A glycine, the only residue without a side chain, sits among the leucines, isoleucines and acidic residues of a mostly helical site on the target, a PucR C-terminal helix-turn-helix domain-containing protein.

Target sequence: MDIQKLIDLYPNAQKKNFPASDKKILSLVVEDSFLWIEKNSLSHQEMKLLKTLFQTTNHLQNHPWYHYLFETKTYILEESYRIIQIHIEARGDFLQEEWQQTISEIFPHLTDFFFYTEKDALMIEKRNKDYLDTLELKGIFLTLDADFDITTQAFVGSFHPPKQNIVAVFSEERKIFFSERDHLQTYGKTISIQEIALYYYTREINASSQLVTEYQELIQYHKMNKIILELWKNLGNISSTAKTLYMHRNTLKYRIEKFYDQSGFNLKKPDDLLFCYLLLLHS

Starting minibinder, 64 residues: RRRRGRALNPQRHLSYDFLLDFALFQFLNLGGPTPEEVEAFAEANWRPRITFSEFLNAFREAFR

Predicted structure:
Amino acid sequence: MDIQKLIDLYPNAQKKNFPASDKKILSLVVEDSFLWIEKNSLSHQEMKLLKTLFQTTNHLQNHPWYHYLFETKTYILEESYRIIQIHIEARGDFLQEEWQQTISEIFPHLTDFFFYTEKDALMIEKRNKDYLDTLELKGIFLTLDADFDITTQAFVGSFHPPKQNIVAVFSEERKIFFSERDHLQTYGKTISIQEIALYYYTREINASSQLVTEYQELIQYHKMNKIILELWKNLGNISSTAKTLYMHRNTLKYRIEKFYDQSGFNLKKPDDLLFCYLLLLHS
Amino acid sequence: RRRRGRALNPQRHLSYDFLLDFALFQFLNLGGPTPEEVEAFAEANWRPRITFSEFLNAFREAFR
Repeated sequence: MDIQKLIDLYPNAQKKNFPASDKKILSLVVEDSFLWIEKNSLSHQEMKLLKTLFQTTNHLQNHPWYHYLFETKTYILEESYRIIQIHIEARGDFLQEEWQQTISEIFPHLTDFFFYTEKDALMIEKRNKDYLDTLELKGIFLTLDADFDITTQAFVGSFHPPKQNIVAVFSEERKIFFSERDHLQTYGKTISIQEIALYYYTREINASSQLVTEYQELIQYHKMNKIILELWKNLGNISSTAKTLYMHRNTLKYRIEKFYDQSGFNLKKPDDLLFCYLLLLHS
Repeated sequence: RRRRGRALNPQRHLSYDFLLDFALFQFLNLGGPTPEEVEAFAEANWRPRITFSEFLNAFREAFR
């Protein structure tokens, strides 16, 4: 029975992308979604039948941060927290309980830690002096992947300050993680907001622009892709860029001048270099 | 040095091999010492029931 036929039978049901933890809601796993049905709209026999036919999500009652993040509009922080979002793909039987125990040994300052789908988990970490940085987190998840025969995709949220509405900022961080999950191979499997921010917040550059298409083609025609990329990585420094490209400094200068003559973009100017880099980033 | 299989430690404390692989990953990204130097560090700082925080603090002290 597909989710639409079930909605037709229970027109007050709501389709959601996340489960409910409210005890007044029957939360059913249906296909790749969740169906929320108010328990008081169901007979005893209907309740029994639906629980027999579908999985429910009752374990989330033990995790108050699930309620704060998904089931409230506002939760004002009293301390600084970050949220690490985790998606796991396993080739075989995933030893989830052992994996969770290992995480608890590595992260002694977790405020809350739970799976909210079969594959998706959240780690809520209060700021502390022993927090793991992004490179350390990349190493931990790669080492765990090898030990557990899994593939972990992770998004490392910011440490949000006190008095911030964590619900609003988590909603944005979650949108970033879901929209960029397939793109993560460019940035690695574990990525921080700082690593993806430029890409994410400039993604509108490709919104049906003939000029953008023309400029992208011009960069390709003049074979400037690698020069622009390395010049950006070298913060505009000609000498270090030339060394990285195994190119004489004067050859690099000539290529930059020729591109300026043909395109109007001066890669020695920060704004022009940034714009050309953004054209590459979104090709 | 390679490690195969899944985690087999029912006590949930971190194995020597896990901590060594973590340390090797950090050095590969830092462009630092040889694998032999990383192994010597791990051997000098590992003990039964070491916490990750204790190992990480030793790592940071040695290489930061």

All structures and binding outcomes here are computational estimates, and none has been measured. Each mutant adds substitutions to the template, the best binder so far.

## Mutant 1

Problem: The starting binder has no reliable pose, so its contacts are unknown. Do the loop substitutions R3H and R12K raise, lower or preserve binding?

Solution: They preserve it, by prediction. Trimming the positive charge leaves the pose unresolved, and the template stays.

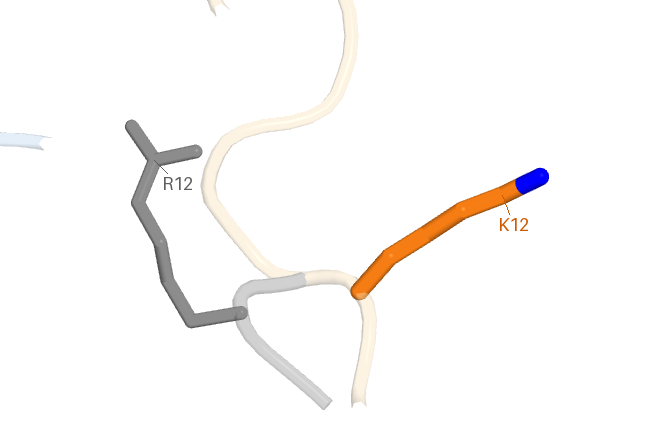
R12K, old binder overlaid on the new pose, with the old side chain gray and the new orange; target residues, blue in close-ups, are too distant to draw. Only one of the repeated predictions is pictured each time, with dashes for its possible hydrogen bonds; the text counts only contacts that most of the models share.

## Mutant 2

Problem: How would you describe the impact of Q11N and R64Y, at loop positions with no known partners?

Solution: Negligible, most likely. A shorter amide and a terminal aromatic ring produce no dependable pose, and neither is kept.

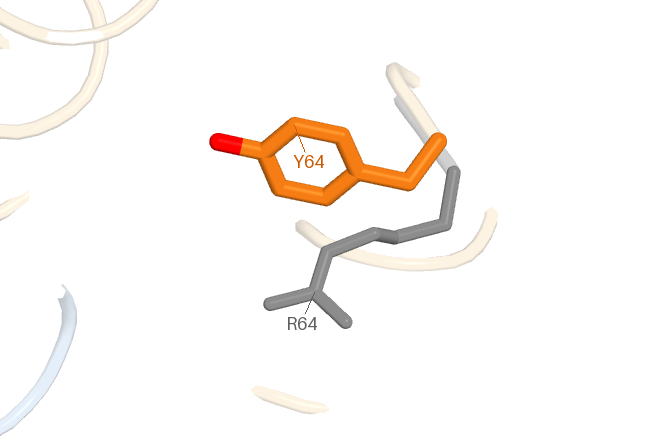
R64Y, old binder overlaid on the new pose, with no target residue near enough to draw.

## Mutant 3

Problem: D21G lies in helix 1 and F52Y in helix 3, both without established contacts. Is the pair beneficial, detrimental or neutral?

Solution: Detrimental, as modelled, and it is dropped. The pose remains uncertain, but glycine may loosen the helix, and tyrosine's hydroxyl may be costly to bury.

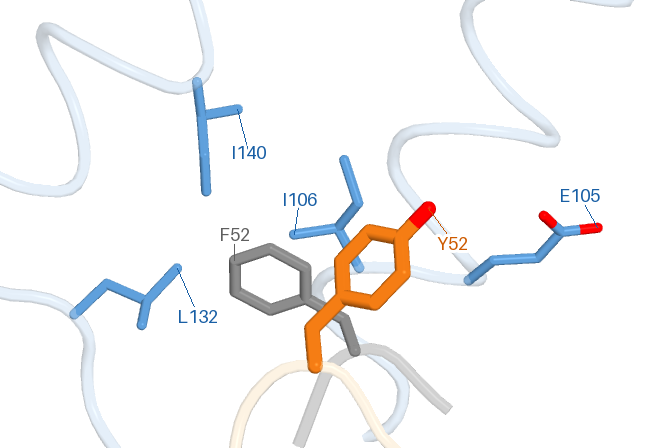
F52Y with target E105, I106, L132 and I140.

## Mutant 4

Problem: F22K and F25W replace helix 1 rings whose partners are unknown. Is that harmful or helpful?

Solution: Harmful, the prediction suggests, so the template stands. No trustworthy pose explains it, though added charge or bulk could disrupt a hydrophobic helix face.

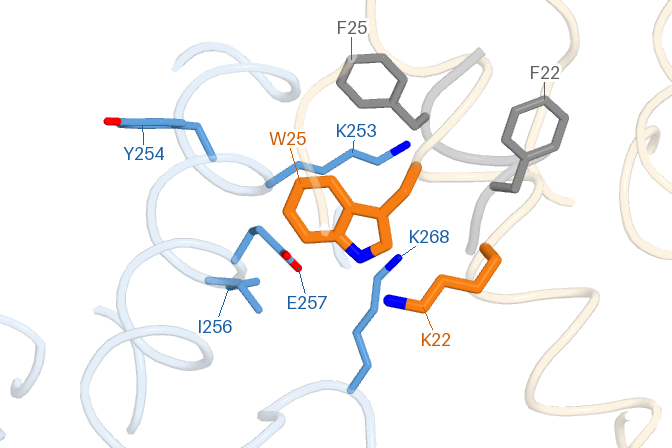
F25W and F22K, old binder overlaid on the new pose, with target K253, Y254, I256, E257 and K268.

## Mutant 5

Problem: Suppose F18N enters helix 1 and S53T helix 3, where contacts are also undefined. What happens to binding?

Solution: It is expected to weaken, and both are discarded. Placement is still unclear; losing a large nonpolar side chain is one possible cause.

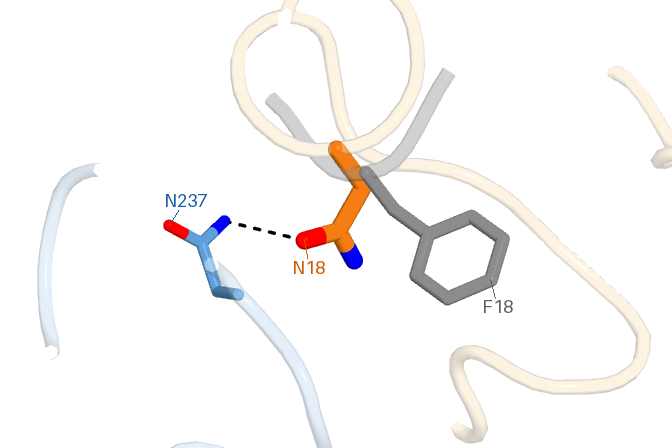
F18N, old binder overlaid on the new pose, with target N237.

## Mutant 6

Problem: Neither loop residue R2 nor S53 in the binder's helix 3 has a known partner. Do R2N and S53M improve binding?

Solution: Yes, by prediction, and this becomes the template. In the pose that emerges, M53 rests against target P108 and D130, while N2 only grazes target D147. Methionine's longer, nonpolar side chain plausibly helps seat the binder, though the substitutions are not separated.

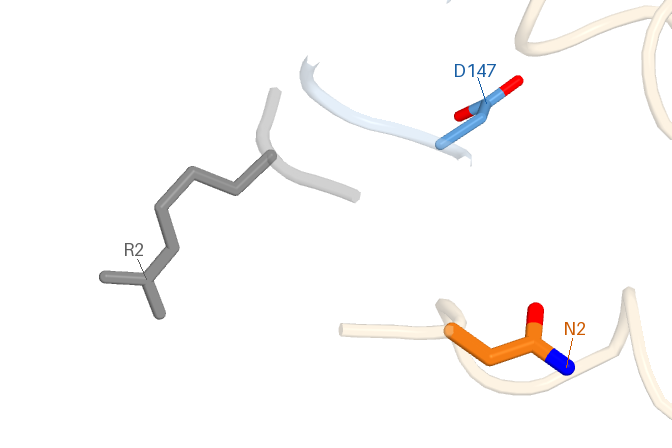
R2N, old binder overlaid on the new pose, with target D147.

## Mutant 7

Problem: Binder loop residue R3 touches target A146 and forms a salt bridge with target D147; M53 meets target P108 and D130. Do R3N and M53S raise, lower or preserve binding?

Solution: They lower predicted binding and are dropped. The pose becomes uncertain again, which fits a role for the methionine, the salt bridge or both.

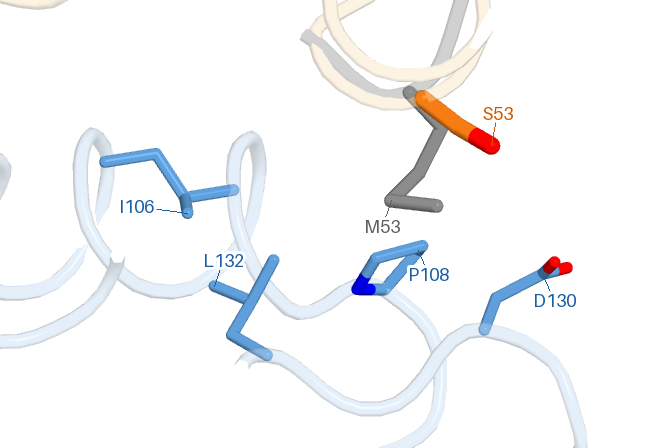
M53S with target I106, P108, D130 and L132.

## Mutant 8

Problem: Binder loop residue H13 has no lasting contact, while Q26 in helix 1 leans on target L135. What is the impact of H13M and Q26G?

Solution: Negative, most likely, and the template stays. The model no longer places the binder reliably. Glycine may remove useful packing and destabilize the helix, but H13M could also contribute.

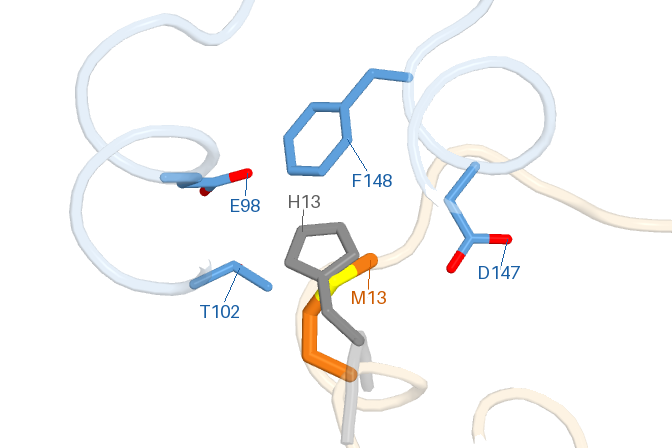
H13M with target E98, T102, D147 and F148.

## Mutant 9

Problem: In binder helix 3, F52 nestles against target I106, L132 and I140, and L56 against target E136. Are F52W and L56I beneficial, detrimental or neutral?

Solution: Strongly detrimental in the prediction, and neither is kept. No clear pose survives. Tryptophan may overfill the hydrophobic patch, and isoleucine, branched near the backbone, may suit the helix less well.

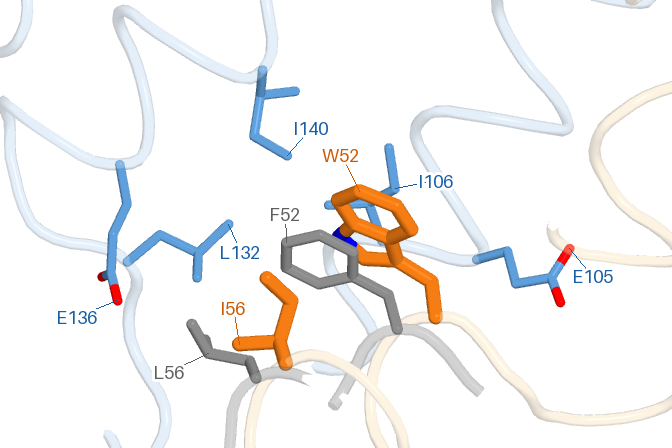
F52W and L56I with target E105, I106, L132, E136 and I140.

## Mutant 10

Problem: In the binder's loops, R12 just brushes target D147 and W46 has no consistent target partner. Are R12G and W46Y harmful or helpful?

Solution: Very helpful, as computed, giving a new template. G12 skims target Q101 and E105, and Y46 makes no stable contact, but the pose shifts. Binder A7 now meets target T102 and F148 and makes a backbone hydrogen bond to target D147. Binder R6, Q26 and R60 lose their links to target D147, L135 and Y131, respectively. Glycine's flexibility may let the loop settle better, although Y46 could act through the fold.

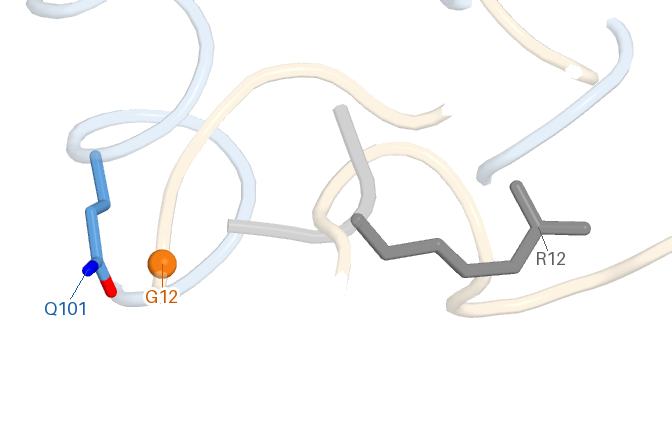
R12G, old binder overlaid on the new pose, with target Q101.

## Mutant 11

Problem: F25 in binder helix 1 covers target L142 and T143, and R60 in helix 3 forms a salt bridge with target E136. Suppose F25I and R60K are introduced. What happens?

Solution: Predicted binding improves, and both join the template. Each keeps its partners, while binder H13, Q26 and M53 gain packing against target E105, L135 and L132, respectively. The smaller isoleucine may allow a closer fit.

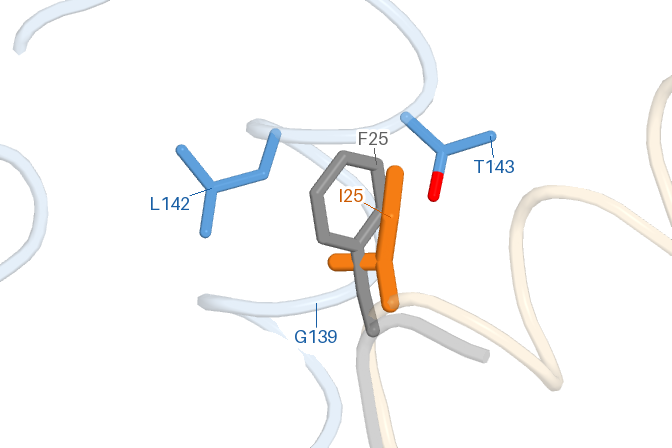
F25I with target G139, L142 and T143.

## Mutant 12

Problem: Binder loop residue R49 has no persistent target contact, and K60 pairs with target E136. Do R49D and K60R improve binding?

Solution: No, the prediction is roughly neutral, and the template stays. D49 finds no partner and R60 retains the salt bridge, so either positive side chain seems adequate there. Binder H13, M53 and L56 lose some packing at little apparent cost.

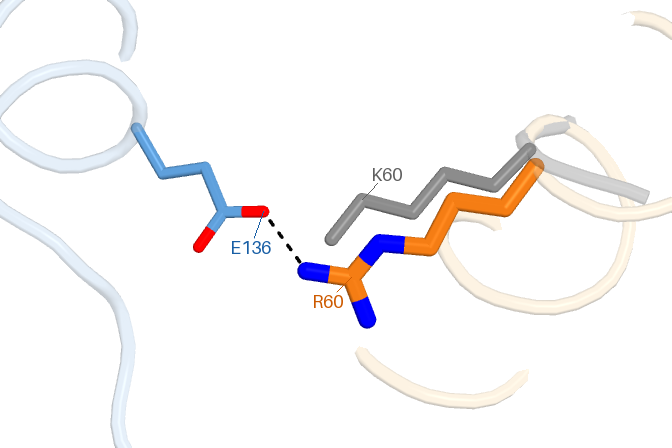
K60R with target E136.

## Mutant 13

Problem: Binder loop residue L8 lies against target Q101 and T102, and I25 against target L142 and T143. Do L8F and I25F raise, lower or preserve binding?

Solution: They sharply lower modelled binding and are discarded. Both rings keep those partners, and F8 adds target E105, yet binder A7, H13 and L14 lose packing against target F148, E105 and I106, respectively. The extra bulk probably props the loop away.

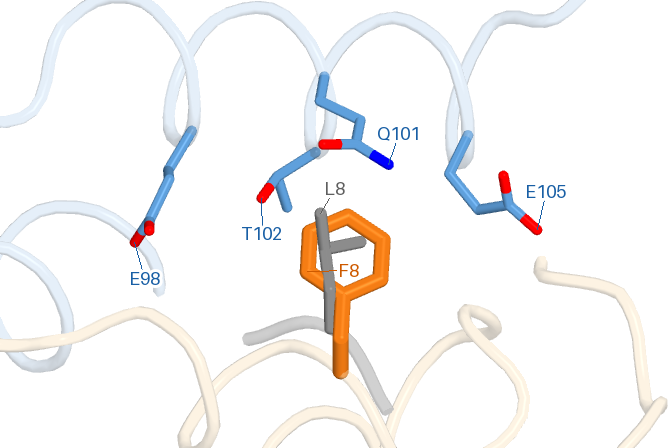
L8F with target E98, Q101, T102 and E105.

## Mutant 14

Problem: Binder L8 touches target Q101 and T102, and L56 touches target E136. How would you describe the impact of L8T and L56H?

Solution: Negative, according to the model, so neither is kept. H56 packs against and hydrogen-bonds to target E136, but T8 scarcely reaches target T102. Binder H13 loses packing with target E105, and Q26 releases target L135. Position 8 may need leucine's intermediate size, though neither replacement there is tested alone.

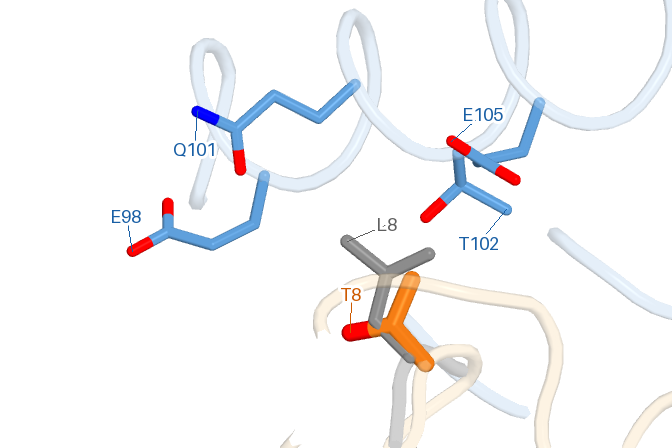
L8T with target E98, Q101, T102 and E105.

## Mutant 15

Problem: Binder L28 in helix 1 and N29 in the following loop make no regular target contact. Are L28E and N29L beneficial, detrimental or neutral?

Solution: Neutral, by prediction, leaving the template unchanged. E28 stays unengaged, while L29 reaches target L135, K138 and L142. That gain may be offset as binder H13 and Q26 lose packing against target E105 and L135.

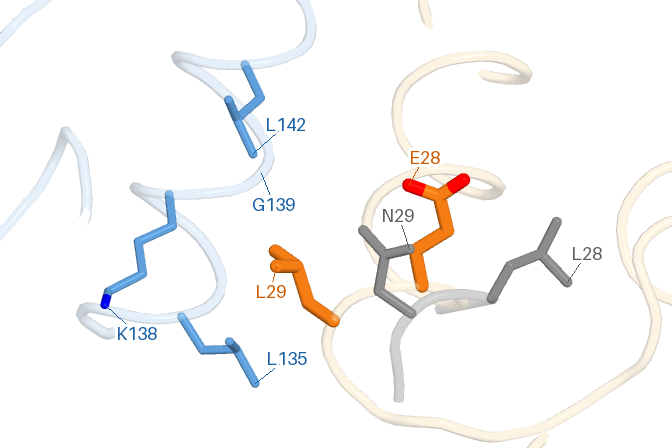
N29L and L28E with target L135, K138, G139 and L142.

## Mutant 16

Problem: F22 in binder helix 1 lies across target G139, I140 and T143, and L56 meets target E136. Are F22R and L56E harmful or helpful?

Solution: Very harmful, the model suggests, and both are dropped. R22 retains only target I140, and E56 brings negative charge close to target E136. Binder H13 and Q26 again lose contacts. Likely causes are charge repulsion and the loss of a flat ring from the space above the target's glycine.

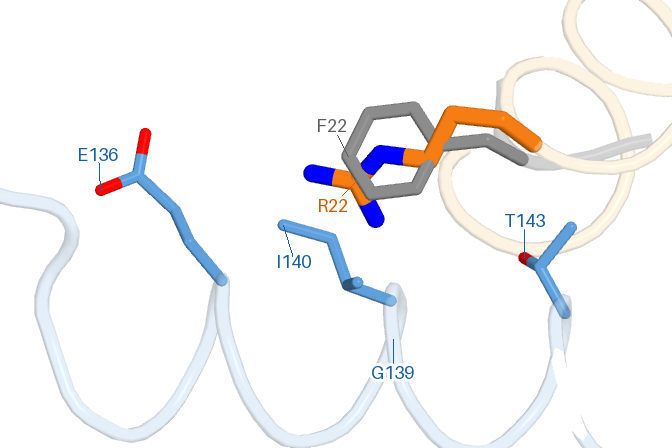
F22R with target E136, G139, I140 and T143.

## What the target wants

Mutant 11 is the overall best, carrying R2N, R12G, F25I, W46Y, S53M and R60K. Its interface is confidently modelled, and its predicted binding is far better than the starting binder's.

Final sequence: RNRRGRALNPQGHLSYDFLLDFALIQFLNLGGPTPEEVEAFAEANYRPRITFMEFLNAFKEAFR

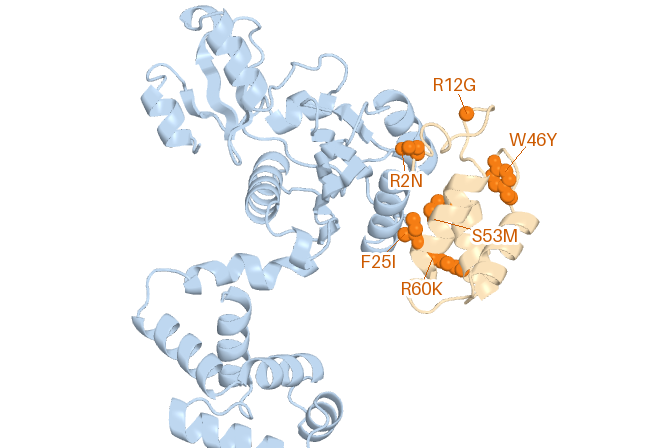
The final complex, target pale blue and binder pale orange, with side chains that differ from the start as orange spheres.

The predictions favor a hydrophobic center built on binder phenylalanines: F18 against target T102, I106, T143 and L144, F22 over target G139, and F52 against target I106, L132 and I140. Around them, they favor medium-sized nonpolar side chains at binder L8, I25, M53 and L56.

At the rim, the favored binder has Q26 hydrogen-bonding to the backbone of target L135 and a positive residue at position 60 facing target E136. Its loop, with glycine at 12, lays A7, H13 and L14 against the target.

Because substitutions come in pairs, individual preferences remain inferences. The predictions argue against polar or charged replacements for the central rings, larger rings at binder positions 8, 25 and 52, glycine within helix 1, and an acidic side chain beside target E136.